# Tuning an antibody interface against a tick protein

The target was the P2X purinoreceptor 7 intracellular domain-containing protein of *Rhipicephalus sanguineus*, and the binder was an antibody Fv.

Target sequence: MRWCTCDHCVPSSNAEENVCCREIDEVVAKGNDDCITTHVDFPSVCLNPAVLEAAYYAFDELGVPIEGEIHKKYRFVAYRLFTKWIWRRLGRHNRVVLPACTVERIRREFPSASYVGFRHPPLED

Starting design: VH: QVQLQQPGAELVKPGASVKLSCKASGYTFTDYISHWVKQRPGRGLEWIGRINPEYGIVAYNEKFKSKATLQVDKPSSTAYMQLSSLTSEDSAVYYCARSEGSYFGEIDYWGQGTTLTVSS VL: QAVVTQESALTTSPGETVTLTCRSSTGAVGVDYYANWVQEKPDHLFTGLIGGTSDRVPGVPARFSGSLIGDKAALTITGGQTEDEAIYFCALQGGLRYVFGGGTKLTVL

Predicted starting complex, target first:
Amino acid sequence: MRWCTCDHCVPSSNAEENVCCREIDEVVAKGNDDCITTHVDFPSVCLNPAVLEAAYYAFDELGVPIEGEIHKKYRFVAYRLFTKWIWRRLGRHNRVVLPACTVERIRREFPSASYVGFRHPPLED
Amino acid sequence: QVQLQQPGAELVKPGASVKLSCKASGYTFTDYISHWVKQRPGRGLEWIGRINPEYGIVAYNEKFKSKATLQVDKPSSTAYMQLSSLTSEDSAVYYCARSEGSYFGEIDYWGQGTTLTVSS
Amino acid sequence: QAVVTQESALTTSPGETVTLTCRSSTGAVGVDYYANWVQEKPDHLFTGLIGGTSDRVPGVPARFSGSLIGDKAALTITGGQTEDEAIYFCALQGGLRYVFGGGTKLTVL
Repeated sequence: MRWCTCDHCVPSSNAEENVCCREIDEVVAKGNDDCITTHVDFPSVCLNPAVLEAAYYAFDELGVPIEGEIHKKYRFVAYRLFTKWIWRRLGRHNRVVLPACTVERIRREFPSASYVGFRHPPLED
Repeated sequence: QVQLQQPGAELVKPGASVKLSCKASGYTFTDYISHWVKQRPGRGLEWIGRINPEYGIVAYNEKFKSKATLQVDKPSSTAYMQLSSLTSEDSAVYYCARSEGSYFGEIDYWGQGTTLTVSS
Repeated sequence: QAVVTQESALTTSPGETVTLTCRSSTGAVGVDYYANWVQEKPDHLFTGLIGGTSDRVPGVPARFSGSLIGDKAALTITGGQTEDEAIYFCALQGGLRYVFGGGTKLTVL
């Protein structure tokens, strides 16, 4: 795959999902010269069920209900914790982007029979 | 008003180097990516590379990797492109342009271009 | 290295709809690339129109729209106007990198 230089991407039929972590400056600034999924803090932020469960209840109390089986709930939270880890604050011109490698690694940890997918947040004005 | 100001022309000799400037105003410089594009008559446009002023992270077209060096000066909100070992093939109009965000951003505003002439 | 191909010239009339296309020699737009569209008017006046294949730059008239037709990018001008006479460049973006097409000269008669 020409767009993937981190060696951890899985391609999608949607170009918007085919984003290498090495091509997102905010991610590169966090993880230097390697795939973000190999960053020492990635498992703690995205793959730890105790952390994800605690964060899930925080999202639930803020009125952001998450429906579905437990792995779907963990993936939902993991994607959001990843974005908060990389983009500590959102400027009006910043775009939150989930790298293909991040999505794959989280899906591998918390698998499901089918996925609805995660869409990148829309650009806020 | 968003503006990208470039000198109109530069005349240099073969073998020399030149540093082209692009002064940004009317927006927060570090919120946008600076791009550089080459235009020669009948040759269309060639993307040279981009730099993120916030982090100093660059990406180059492989064709230009040994020719161009991109830099920024945050205090003056100015992007720079240095071109080395100039030949007649480097004679062209060079534009700076901006896009928002490091990914999915639209290229919206362009400078008026600097006409570089390399002649003996 | 990808070659990005556009129609060299197209002619339209005021009020008509015209569609410009943009294709990569390698891969498919929408799968491997996003399309960006840029307008060049006389004296090197460049203006961005579309990014992310279909996202209109703020301030660009609604008559400009970006889309996919199969594996190609398309720029559609609905109800073209005389001031739309220009050269339109497609830039295909793969990751951080861009490849420009040769440009389409649109004449509005």

Residues are numbered sequentially along each chain. All structures, and all gains, losses and neutral effects, were computed estimates rather than measurements.

In the starting design, heavy-chain Arg50, Asn52, Tyr55, Ile57 and Ser102 gathered around Asp25 on a target helix. Heavy-chain Tyr103 and Phe104 covered the surface around target Val19. Light-chain Tyr34 met target Ala15, light-chain Leu96 lay against target Glu23, and light-chain Asp55 formed a salt bridge with target Arg95. This was the first working design.

## Round 1

Heavy-chain isoleucine 57 to serine and phenylalanine 104 to valine, with light-chain threonine 26 to phenylalanine, made predicted binding much weaker.

Heavy-chain Ile57 had rested against target Asp25, Val28 and Ala29, and heavy-chain Phe104 against target Glu16, Val19, Arg95 and Val97. Light-chain Thr26 had only grazed target Arg2. The variant could not be placed reliably, perhaps because both heavy-chain mutations removed nonpolar surface.

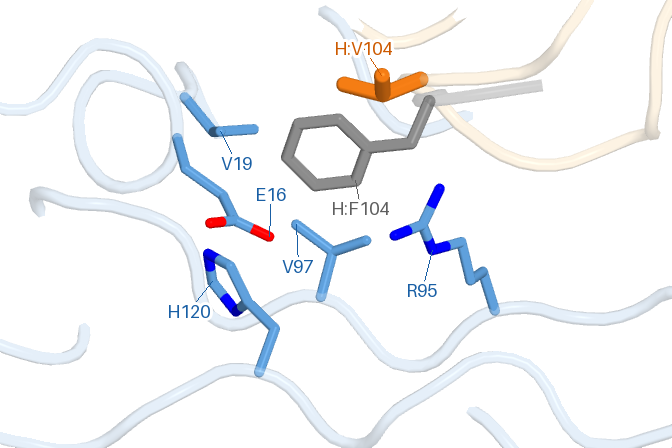
Heavy-chain phenylalanine 104 (gray) to valine (orange), overlaid on the earlier pose, with target Glu16, Val19, Arg95 and Val97 in blue. In every panel, a dashed line is a polar contact in that particular model; the description keeps to bonds found in a majority of the models.

## Round 2

On its own, heavy-chain isoleucine 57 to glutamine was predicted to weaken binding greatly.

No dependable complex emerged. The small nonpolar patch at target Val28 and Ala29 probably suited compact, branched isoleucine better than a flexible polar amide.

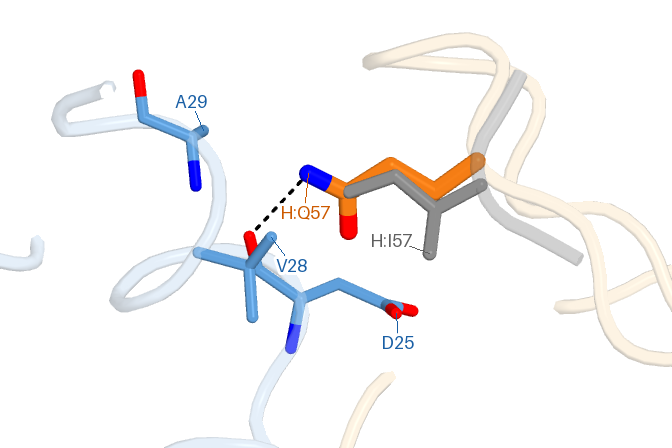
Heavy-chain isoleucine 57 to glutamine, with target Asp25, Val28 and Ala29.

## Round 3

Heavy-chain arginine 50 to lysine and glutamate 100 to asparagine accompanied light-chain tyrosine 34 to asparagine and glycine 94 to lysine. Predicted binding was far weaker.

The original residues had met target Asp25, His93, Ala15 and, marginally, Glu23, respectively; the new contacts were uncertain. Lysine keeps arginine's charge but lacks its flat guanidinium group, which may have mattered for the salt bridge to target Asp25.

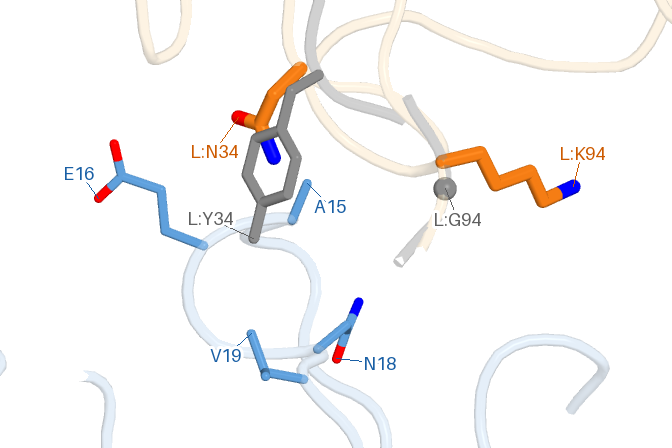
Light-chain tyrosine 34 to asparagine and glycine 94 to lysine, with target Ala15, Glu16, Asn18 and Val19.

## Round 4

Combining heavy-chain tyrosine 32 to tryptophan and asparagine 52 to valine with light-chain aspartate 55 to lysine and glycine 94 to leucine sharply weakened predicted binding.

The variant's placement was unresolved, but two causes were plausible. Valine's side chain could not replace the hydrogen bond from heavy-chain Asn52 to target Asp25, and light-chain Lys55 reversed the charge that had paired with target Arg95.

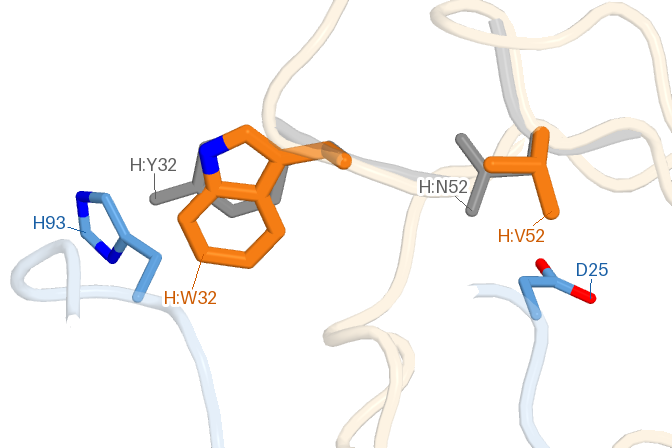
Heavy-chain asparagine 52 to valine and tyrosine 32 to tryptophan, overlaid on the earlier pose, with target Asp25 and His93.

## Round 5

With heavy-chain asparagine 52 to aspartate, serine 102 to aspartate and tyrosine 103 to leucine, plus light-chain leucine 96 to tyrosine, predicted binding was much weaker.

Heavy-chain Asn52 and Ser102 had hydrogen-bonded to target Asp25 and Glu26, respectively, so the new carboxylates may have been repelled. The other mutations altered residues lying against target Glu23. No trustworthy complex was obtained.

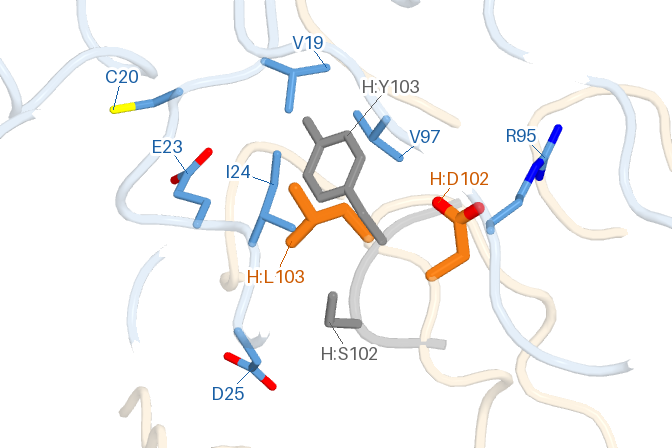
Heavy-chain tyrosine 103 to leucine and serine 102 to aspartate, overlaid on the earlier pose, with target Val19, Glu23 and Asp25.

## Round 6

Light-chain tyrosine 34 to arginine was predicted to strengthen binding, and this variant replaced the start as the working design.

Tyrosine had touched target Ala15 and hydrogen-bonded to its backbone, whereas arginine held no consistent contact. The contacts therefore did not explain the gain, although positive charge might have suited nearby target Glu16 and Glu23.

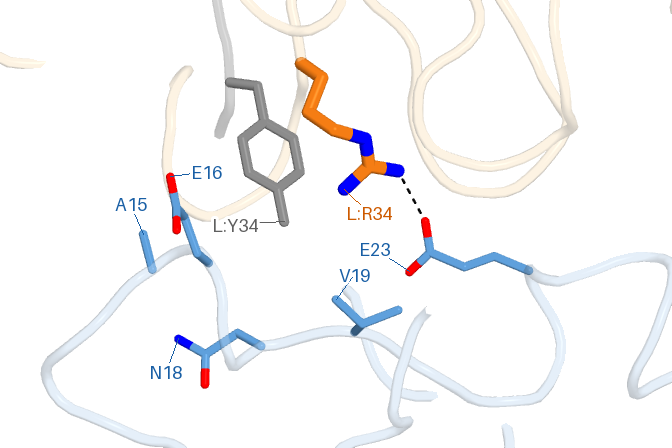
Light-chain tyrosine 34 to arginine, with target Ala15, Glu16, Asn18 and Glu23.

## Round 7

Heavy-chain tyrosine 55 to lysine came with light-chain threonine 26 to tryptophan and leucine 96 to lysine. Together they greatly weakened predicted binding.

Heavy-chain Tyr55 had covered target Asp25, Glu26 and Ala29, and light-chain Leu96 had adjoined target Glu23. Despite those acidic neighbors, the variant found no clear position, suggesting that added charge could not substitute for close fit.

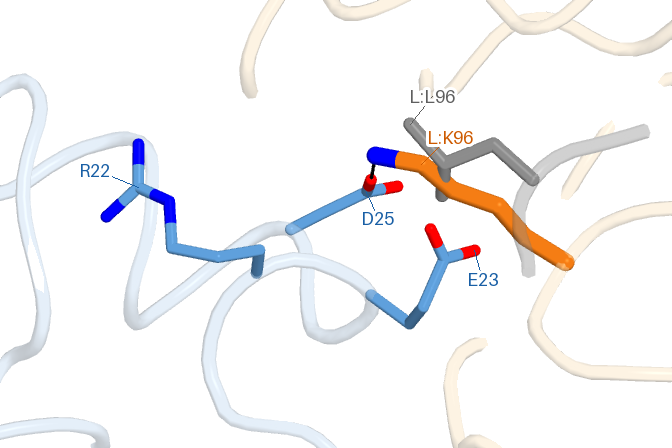
Light-chain leucine 96 to lysine, with target Arg22, Glu23 and Asp25.

## Round 8

Heavy-chain arginine 50 to lysine and phenylalanine 104 to aspartate, alongside light-chain glycine 30 to isoleucine and aspartate 32 to valine, left predicted binding far weaker.

The light-chain sites had been peripheral. The likelier causes were altering the salt bridge to target Asp25 and removing the ring against target Arg95 and Val97, though the modelled complex was too uncertain to tell.

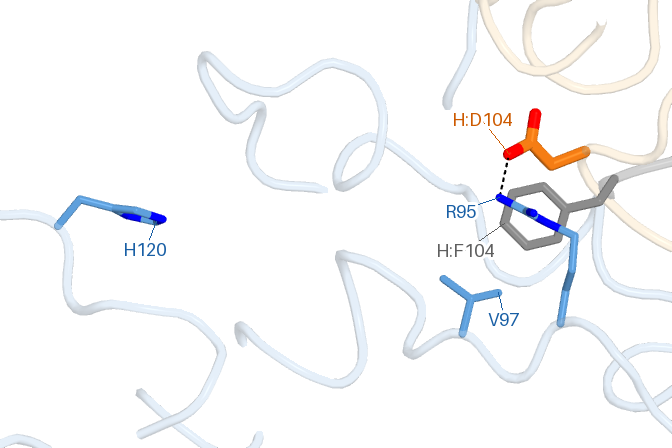
Heavy-chain phenylalanine 104 to aspartate, with target Arg95, Val97 and His120.

## Round 9

Light-chain valine 31 to threonine left predicted binding essentially unchanged and was not kept.

These similarly shaped side chains both merely brushed target Trp3, so the added hydroxyl apparently had little to engage.

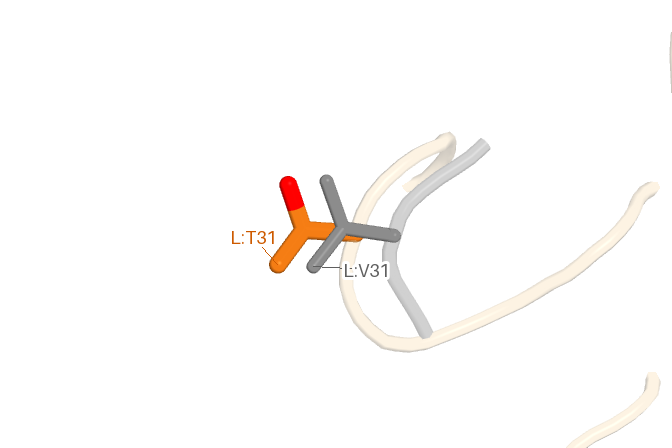
Light-chain valine 31 to threonine, with no target residue near enough to draw.

## Round 10

This round joined heavy-chain isoleucine 33 to tyrosine, arginine 50 to asparagine and glutamate 100 to serine with light-chain tyrosine 33 to isoleucine. Predicted binding became much weaker.

Neutral asparagine could not preserve the salt bridge to target Asp25, and light-chain Tyr33 had supplied a hydrogen bond to target Arg2. Either change could have contributed, but the new contacts remained unresolved.

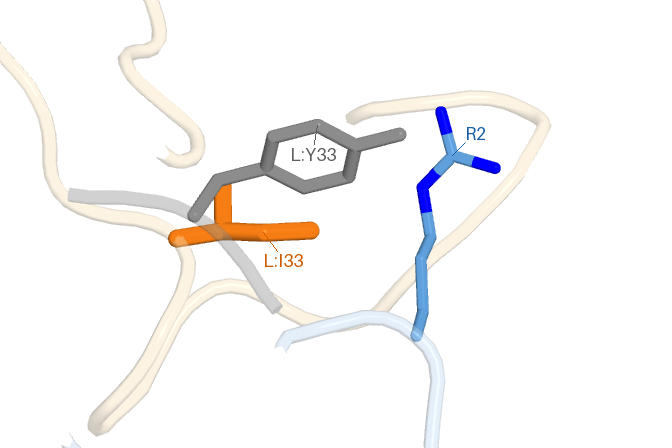
Light-chain tyrosine 33 to isoleucine, overlaid on the earlier pose, with target Arg2.

## Round 11

Heavy-chain isoleucine 57 to leucine, with light-chain aspartate 32 to phenylalanine and tyrosine 33 to phenylalanine, was predicted to weaken binding severely.

No reliable arrangement emerged. Leucine is nonpolar but branches differently from isoleucine, and may have fitted poorly against target Asp25 and Val28. Removing the light-chain Tyr33 hydroxyl may also have cost the hydrogen bond to target Arg2.

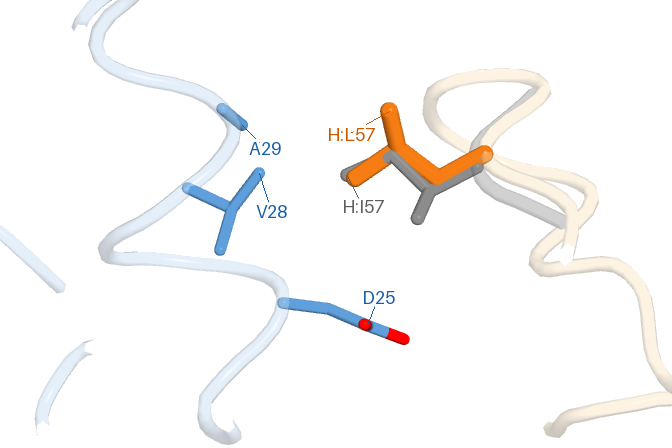
Heavy-chain isoleucine 57 to leucine, overlaid on the earlier pose, with target Asp25, Val28 and Ala29.

## Round 12

Heavy-chain tyrosine 103 to proline was combined with light-chain valine 31 to threonine, glycine 95 to asparagine and arginine 97 to valine. Predicted binding was stronger, and all four entered the working design.

Heavy-chain Pro103 preserved contact with target Val19 and Glu23. Where glycine had only skimmed target Glu23, light-chain Asn95 settled against it and hydrogen-bonded to the target Trp3 backbone. That bond plausibly helped, though no variant isolated it. Light-chain positions 31 and 97 still made little or no contact, and heavy-chain Glu100 lost touch with target His93.

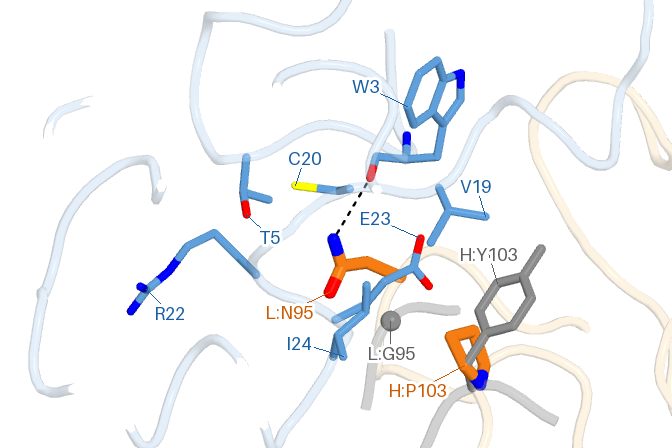
Heavy-chain tyrosine 103 to proline and light-chain glycine 95 to asparagine, with target Trp3, Val19 and Glu23.

## Round 13

Heavy-chain glutamate 106 to arginine, with light-chain aspartate 32 to tyrosine and tyrosine 33 to isoleucine, strengthened predicted binding. All three were carried forward.

Both light-chain positions had leaned on target Arg2. Now light-chain Tyr32 spread across target Trp3, Pro11 and Asn18, while light-chain Ile33 and Val99 met target Met1. Light-chain Thr26 and Thr31 gained hydrogen bonds to target Met1 and Asn18, respectively. Broader coverage of these loops probably helped, although heavy-chain Arg106, without a lasting contact, might have contributed through charge. Light-chain Ile33 had also appeared in round 10, a reminder that a group's outcome need not apply to each member.

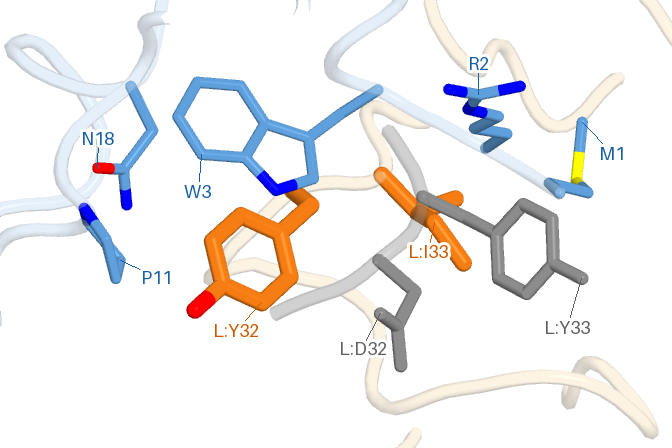
Light-chain aspartate 32 to tyrosine and tyrosine 33 to isoleucine, with target Met1, Arg2, Trp3, Pro11 and Asn18.

## Round 14

After the single mutation of heavy-chain arginine 50 to tyrosine, predicted binding was far weaker.

Uncharged tyrosine could not form the salt bridge to target Asp25, and the variant had no convincing placement. This was the clearest evidence that the arginine anchored the interface, consistent with rounds 3, 8 and 10.

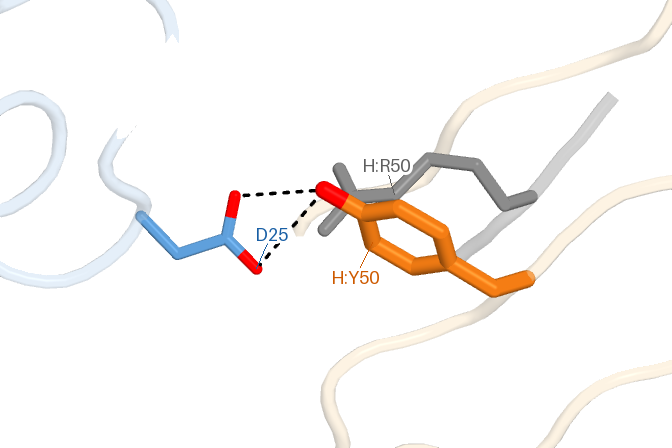
Heavy-chain arginine 50 to tyrosine, with target Asp25.

## Round 15

Heavy-chain aspartate 31 to tryptophan and tyrosine 32 to phenylalanine, plus light-chain isoleucine 33 to leucine and valine 97 to isoleucine, made no appreciable difference to predicted binding. The working design stood.

Gains and losses seemed to cancel. Heavy-chain Trp31 lay against target His93, while heavy-chain Phe32 lost tyrosine's hydrogen bond to it. Heavy-chain Glu100 gained a salt bridge to target Arg95, but light-chain Leu33 let go of target Met1, and heavy-chain Ile57 and Phe104 lost target Ala29 and Val19, respectively.

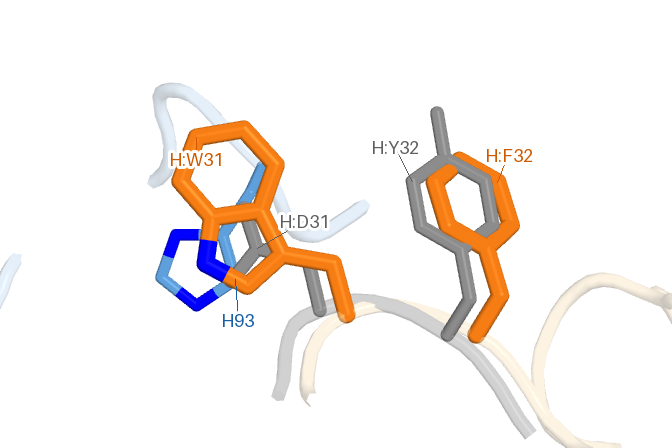
Heavy-chain aspartate 31 to tryptophan and tyrosine 32 to phenylalanine, with target His93.

## The resulting design

The best design came from round 13, with a confidently modelled interface and much stronger predicted binding than the start.

Final sequence: VH: QVQLQQPGAELVKPGASVKLSCKASGYTFTDYISHWVKQRPGRGLEWIGRINPEYGIVAYNEKFKSKATLQVDKPSSTAYMQLSSLTSEDSAVYYCARSEGSPFGRIDYWGQGTTLTVSS VL: QAVVTQESALTTSPGETVTLTCRSSTGAVGTYIRANWVQEKPDHLFTGLIGGTSDRVPGVPARFSGSLIGDKAALTITGGQTEDEAIYFCALQGNLVYVFGGGTKLTVL

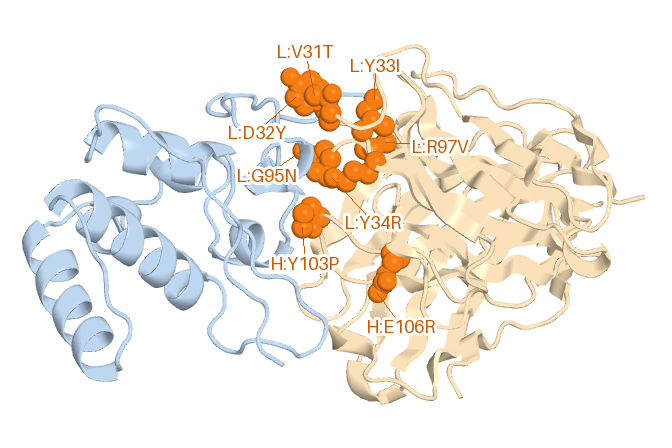
The whole final complex, with the target pale blue, the binder pale orange and side chains that differ from the start as orange spheres.

It carried heavy-chain Pro103 and Arg106 and light-chain Thr31, Tyr32, Ile33, Arg34, Asn95 and Val97. In this complex, light-chain Arg34 formed a salt bridge with target Glu23 and a hydrogen bond to the target Asn18 backbone.

## What this target wants

The predictions favored preserving the heavy-chain cluster around target Asp25: arginine at 50 for the salt bridge, a neutral hydrogen-bonding amide at 52, an aromatic ring at 55 and isoleucine at 57. Near target Val19, they favored keeping heavy-chain Phe104, while heavy-chain position 103 accepted proline.

The light chain offered more room for change. Favored designs had arginine at 34 near target Glu23, tyrosine at 32 and asparagine at 95 against target Trp3, and nonpolar side chains around target Met1.

The predictions argued most directly against replacing heavy-chain Arg50 or Ile57. Less certainly, because the mutations came in groups, they disfavored acids facing target Asp25 and Glu26, positive charge facing target Arg95, and trading close-fitting hydrophobic side chains for smaller or charged ones.